# Shaping a nanobody against a STAS/SEC14 domain protein

The binder covers a surface where loops, strands and helices meet on a STAS/SEC14 domain-containing protein from Hymenobacteraceae. All structures and binding outcomes here come from computation, not experiment.

Target sequence: MKTEIKNAFGKVIFTAEYDAANRLVYNEWFGYQTREGIITAANAGLEVIARHRCPLLLNDNTAVLGPWDHAVDWIAQDWTPRAIAAGLTHFAHIVSPESFAALSAEAMASGIASSFQMRIFGNVPAARAWLRAAR

Starting nanobody: QVQLQESGGGLVQPGGSLRLSCAASGFTVGDYLMSWVRQAPGKGLEVVSDIRKRRDNTYYADSVRGRFTISRDNAKNTLYLQMNSLKPEDTAVYYCAKVFEDPSGEIRFYRGPGTQVTVSS

Residues are numbered sequentially along each chain, without an antibody scheme. Initially, the binder's CDR2 loop meets target P67, E98 and F100, while CDR3 covers target P97, helix residues L103 and E106, and the stretch from R119 to N123. Each step is compared with the baseline, the best design so far.

## Step 1: Y59->F

What happens to binding when the binder carries Y59->F? It is predicted to stay level, so the baseline stands. In CDR2, tyrosine rests against target P67. Phenylalanine keeps that contact and also reaches target F100, suggesting that the hydroxyl adds little on this nonpolar patch.

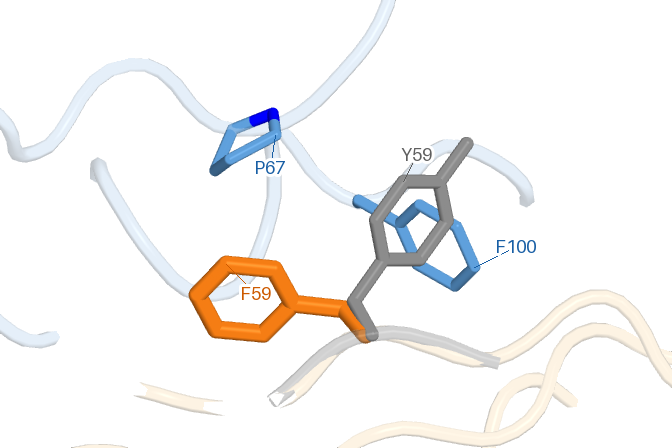
Y59->F beside target P67 and F100, with the old binder overlaid on the new pose, the old side chain gray, the new one orange and target residues blue. Throughout, dashed lines are the polar contacts of just the one model drawn; the description keeps to bonds found in a majority of the models.

## Step 2: E101->F

How is E101->F expected to compare with the baseline? Binding is likely impaired, and the replacement is dropped. This CDR3 glutamate lies against target G122 and hydrogen-bonds to target N123. The variant cannot be placed reliably, but phenylalanine's side chain cannot form that bond, which may explain the loss.

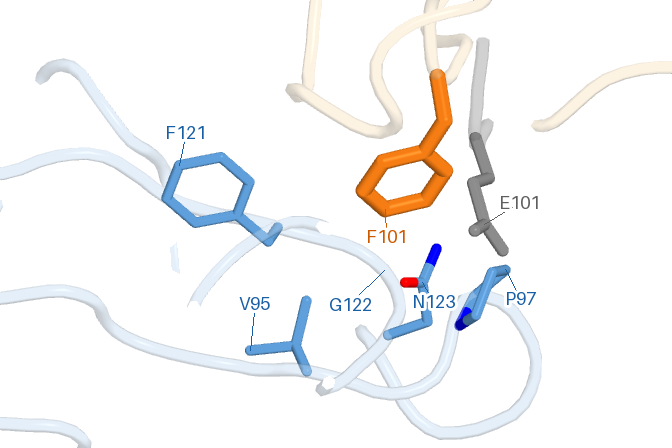
E101->F with target V95, P97, F121, G122 and N123.

## Step 3: Y59->K

Would Y59->K strengthen the binder's grip? No, predicted binding stays roughly where it was, and tyrosine remains. Lysine gives up the ring's contact with target P67 and only grazes target E98, forming no salt bridge. The ring seems dispensable in this design.

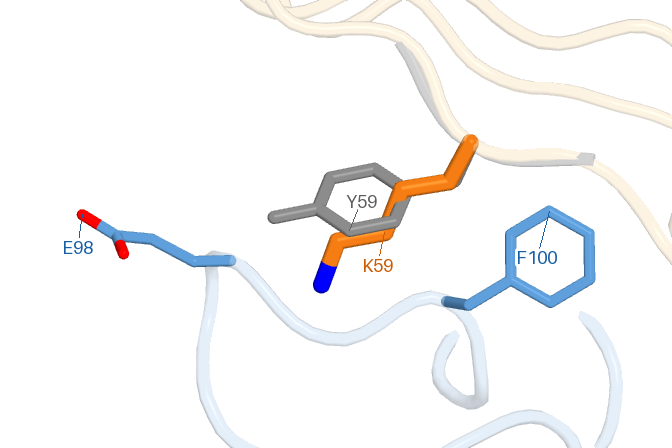
Y59->K near target E98 and F100, with the old binder overlaid on the new pose.

## Step 4: D50->S

Is binding up, down or flat after D50->S? Up, by prediction, and the variant becomes the baseline. Both residues at this CDR2 position sit against target F100, and binder E101 now gains contact with target P97. A small neutral serine is probably easier to bury beside an aromatic ring than a charged aspartate, which prefers water.

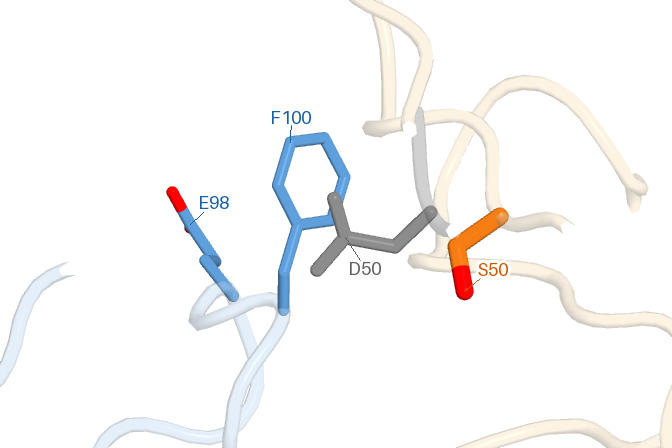
D50->S beside target E98 and F100.

## Step 5: K53->Y

What is the net effect of K53->Y? A large predicted loss in binding, so lysine stays. In the baseline, this CDR2 lysine lies along target E98 and forms a salt bridge with it. The variant has no dependable pose, but removing the positive partner of that acidic residue is a plausible cause.

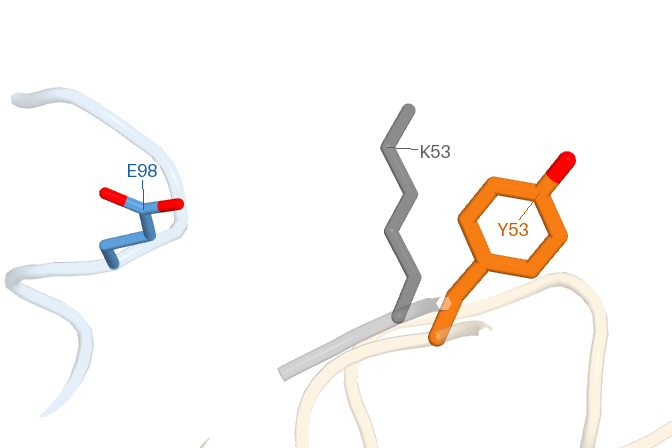
K53->Y next to target E98.

## Step 6: N57->D

True or false: would N57->D cost the binder some binding? False; it is predicted to gain, and the replacement joins the baseline. Asparagine and aspartate alike only brush target F100 from CDR2, while binder framework residue V47 loses contact with target L103. These contacts do not explain the gain.

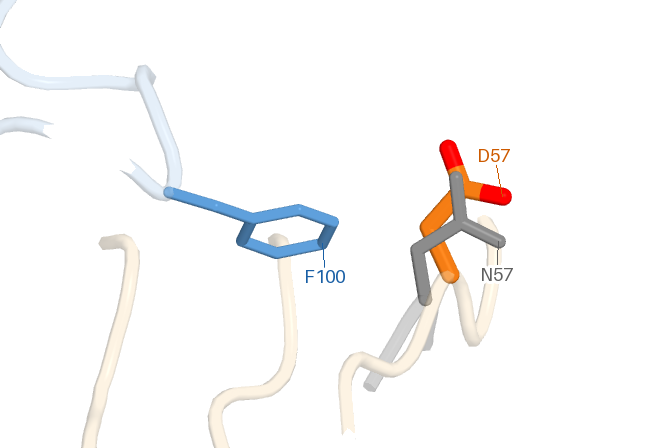
N57->D near target F100.

## Step 7: I107->P

What happens to binding with I107->P? It probably deteriorates sharply, and isoleucine is kept. This CDR3 residue nestles among target P97, I120, F121 and G122, and its backbone hydrogen-bonds to that of I120. No reliable pose emerges for the variant. Proline lacks an amide hydrogen and restricts the backbone, so it could disrupt both the strand pairing and the nonpolar fit.

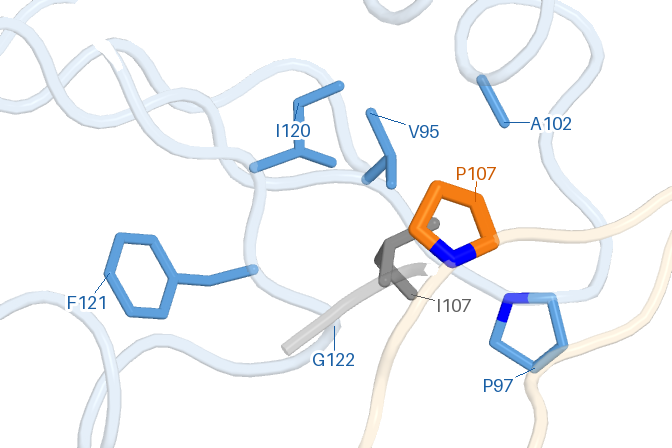
I107->P among target V95, P97, A102, I120, F121 and G122.

## Step 8: Y59->F + G105->H

What outcome is expected from Y59->F + G105->H? Binding is likely improved, and both replacements enter the baseline. Position 59 touches target P67 and F100 with either ring. In CDR3, histidine preserves glycine's backbone hydrogen bond to target G122 and adds packing and a hydrogen bond with target N123.

Elsewhere, binder V47 regains target L103, binder V99 loses target A102, and binder E101 lets go of target G122 and N123. Since Y59->F alone is neutral in step 1, histidine is the likelier source of the gain, though the baseline has since changed.

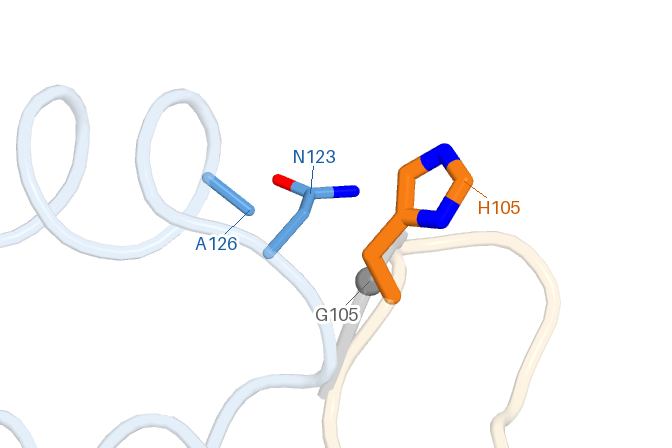
G105->H with target N123 and A126.

## Step 9: F59->W + F109->M

Would F59->W + F109->M tighten the grip? No, the modelled grip weakens greatly, and neither is kept. Tryptophan retains target P67 but trades target F100 for D69. In CDR3, F109 lies against target A102, L103, E106 and I120, whereas methionine merely skims that E106. Binder L33 also loses target E98 and S99, and binder V47 loses a backbone hydrogen bond to target D69. Removing the broad ring from the helix may be costly, but the two effects cannot be separated.

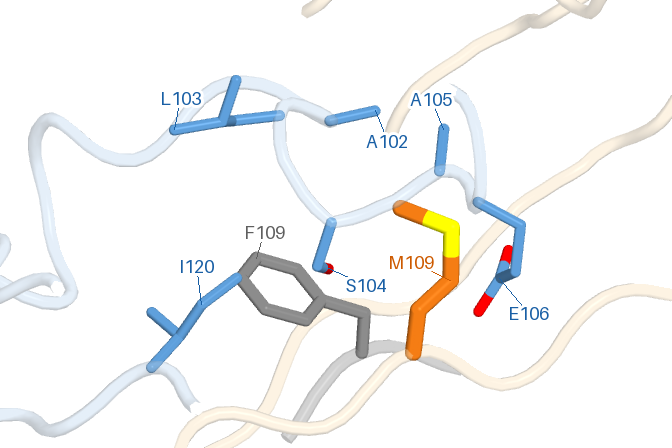
F109->M beside target A102 through E106 and I120.

## Step 10: G30->N

Up, down or flat: where does G30->N take binding? Down, in the prediction, so glycine stays. Neither residue at this CDR1 position has lasting contact with the target, and binder K53 gains packing against target E98. The contacts leave the loss unexplained, though glycine may permit a loop shape that suits asparagine less well.

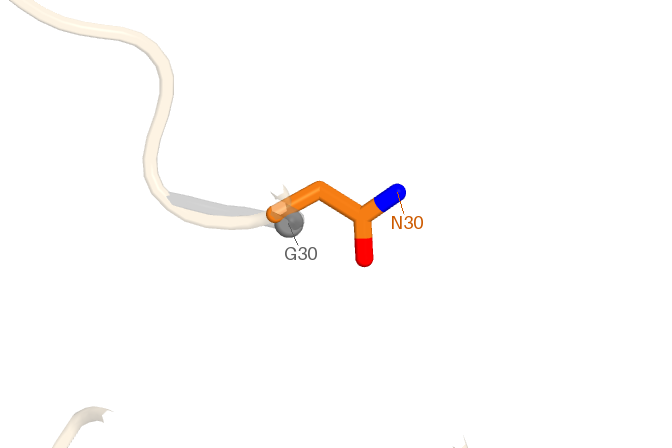
G30->N, with no target residue close enough to draw.

## Step 11: S104->T

What net change comes from S104->T in the binder? None to speak of in computed binding, and the baseline holds. Serine and threonine both scarcely reach target A126 from CDR3, so the added methyl group appears to have little to lean on.

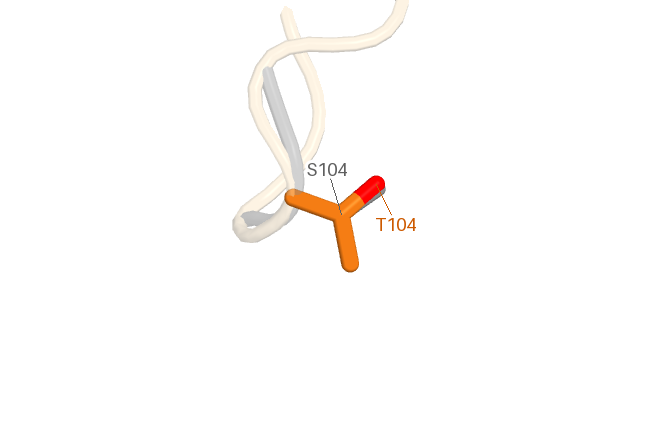
Binder S104->T, with no target residue near enough to show.

## Step 12: F100->S

True or false: would F100->S in the binder sacrifice binding? False; binding is expected to improve, and serine is carried forward. Either residue makes only glancing contact with target P97 from CDR3. Binder V99 regains target A102, while binder L45 and V47 lose target A107 and L103, respectively. Removing a bulky, little-used ring may let CDR3 settle differently, though the contacts give no clear cause.

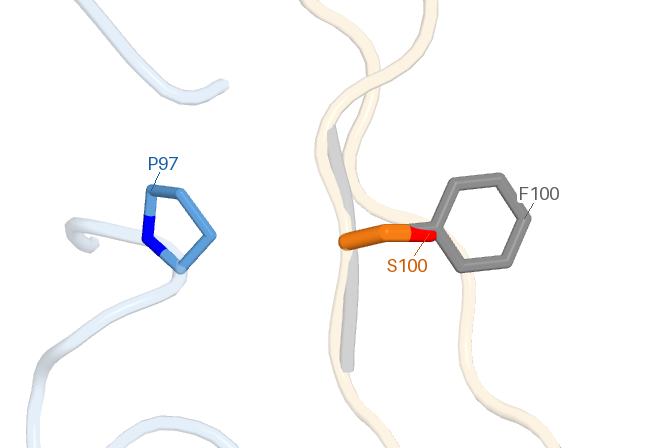
Binder F100->S near target P97.

## Step 13: F59->Y

What happens when the binder carries F59->Y? Binding probably stays level, and phenylalanine remains. Both rings rest on target P67 and F100. The hydroxyl again seems unimportant, which supports histidine as the useful replacement in step 8.

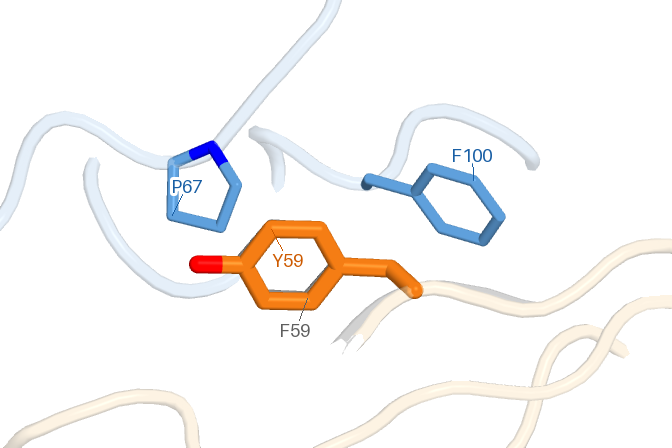
F59->Y beside target P67 and F100.

## Step 14: L33->E

How is L33->E expected to fare against the baseline? Binding is likely much impaired, so leucine stays. From CDR1, leucine spans target E98, S99 and F100, while glutamate keeps only F100. The pose shifts: binder R52 gains a hydrogen bond to the backbone of target P97, but binder V47, A97 and V99 lose target P67, L103 and P97, respectively. A negative charge probably fits poorly between an aromatic ring and the target's own glutamate.

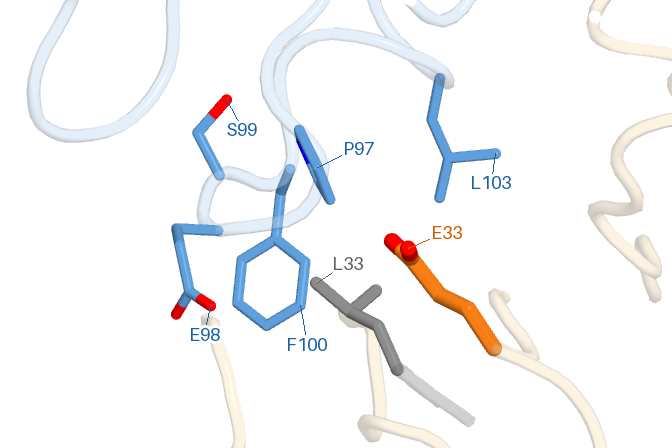
L33->E with target P97 through F100 and L103.

## Step 15: I107->Q + F109->R

Would I107->Q + F109->R give a firmer hold? No, the predicted hold is far weaker, and both are discarded. The original CDR3 residues together cover target P97, the helix around L103, and I120 through G122. The variant has no trustworthy pose. Polar and charged side chains probably suit this largely nonpolar surface badly, although neither replacement can be blamed individually.

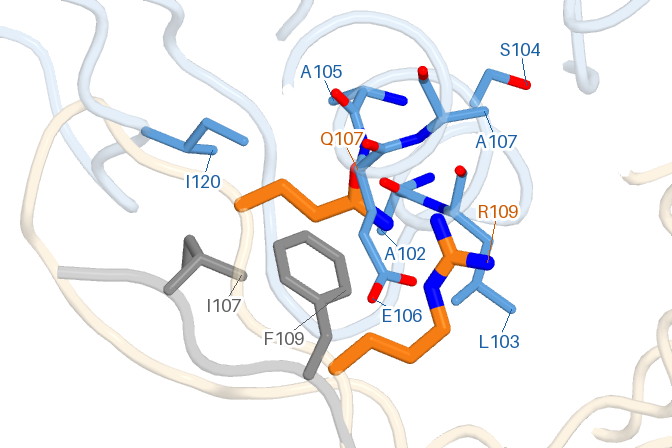
I107->Q + F109->R overlaid on the earlier design's pose, with target A102 through A107 and I120.

## Step 16: S35->Y

Is binding up, down or flat with S35->Y? Far down, as computed, so serine is retained. This CDR1 serine hardly reaches target L103. Tyrosine presses against target F100 and L103 and hydrogen-bonds to the target backbone at S99, F100, A102 and L103.

Binder V37 and V47 gain contacts too, but binder A97 and V99 lose target L103, and V99 also loses target A102. The large ring may wedge CDR3 off the helix, at a cost that the new contacts do not repay.

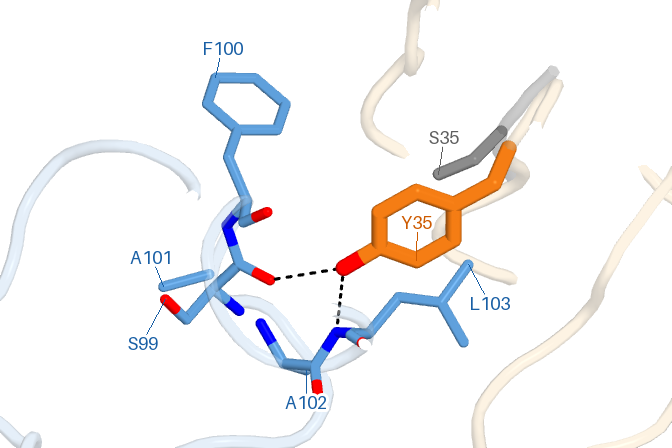
S35->Y beside target S99 through L103.

## Step 17: S35->R

What is the net effect of S35->R? A large expected loss of binding, leaving the baseline unchanged. Serine's light touch on target L103 gives way to a variant that cannot be positioned with confidence. Arginine and tyrosine differ chemically but are both bulky, which points to limited room here.

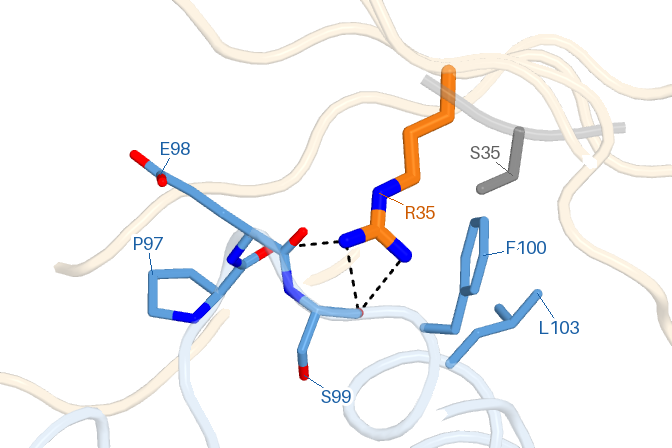
S35->R with target P97 through F100 and L103.

## Step 18: L33->E + E101->M

True or false: would L33->E + E101->M cost binding? True, a great deal is predicted to be lost, and neither is adopted. Position 33 again keeps target F100 but loses E98 and S99. At binder position 101, glutamate's packing on target P97 gives way to methionine's faint contact with target G122.

Binder L45, V47 and R52 pick up contacts, while binder V47, V99 and H105 lose target P67, P97 and A126, respectively. L33->E alone is very damaging in step 14 and could account for this result, so methionine's share is unknown.

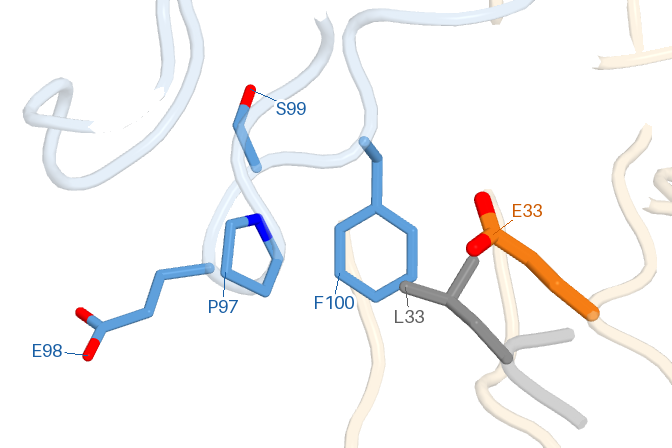
L33->E beside target P97 through F100.

## What does this target want from a binder?

The best design carries D50->S + N57->D + Y59->F + F100->S + G105->H. It is predicted to bind far better than the starting nanobody, and its interface is modelled with confidence.

Final sequence: QVQLQESGGGLVQPGGSLRLSCAASGFTVGDYLMSWVRQAPGKGLEVVSSIRKRRDDTFYADSVRGRFTISRDNAKNTLYLQMNSLKPEDTAVYYCAKVSEDPSHEIRFYRGPGTQVTVSS

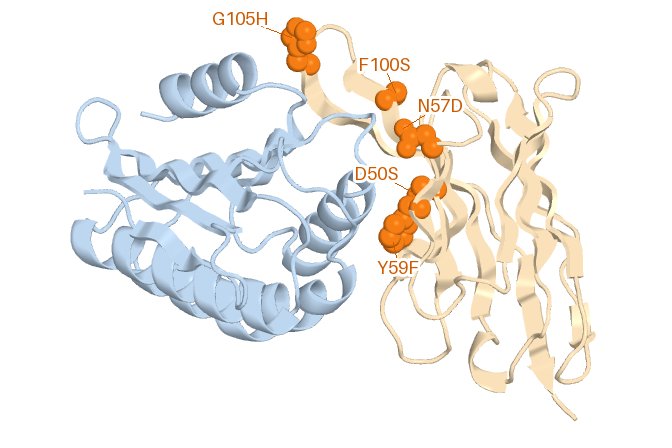
The whole final complex, with the target pale blue, the binder pale orange and side chains that differ from the start as orange spheres.

The predictions favor a nonpolar core. Binder I107 pairs with the target strand at I120, binder F109 and V99 cover the helix around target L103, and binder L33 lies across the target loop from E98 to F100. Around that core, they favor a small neutral serine at binder position 50, a positive lysine at 53 near target E98, and a histidine at 105 that hydrogen-bonds to target N123.

Binder G30, D57 and S100 are also preferred, for reasons the contacts leave open. Binder position 59 tolerates tyrosine, phenylalanine and, in the starting design, lysine, while 104 accepts serine or threonine.

In the binder, the predictions argue against an acid at 33, bulk at 35, tyrosine at 53, phenylalanine at 101, proline at 107, polar residues at 107 and 109 together, and tryptophan at 59 combined with methionine at 109. They favor adding contacts only where the existing core stays seated.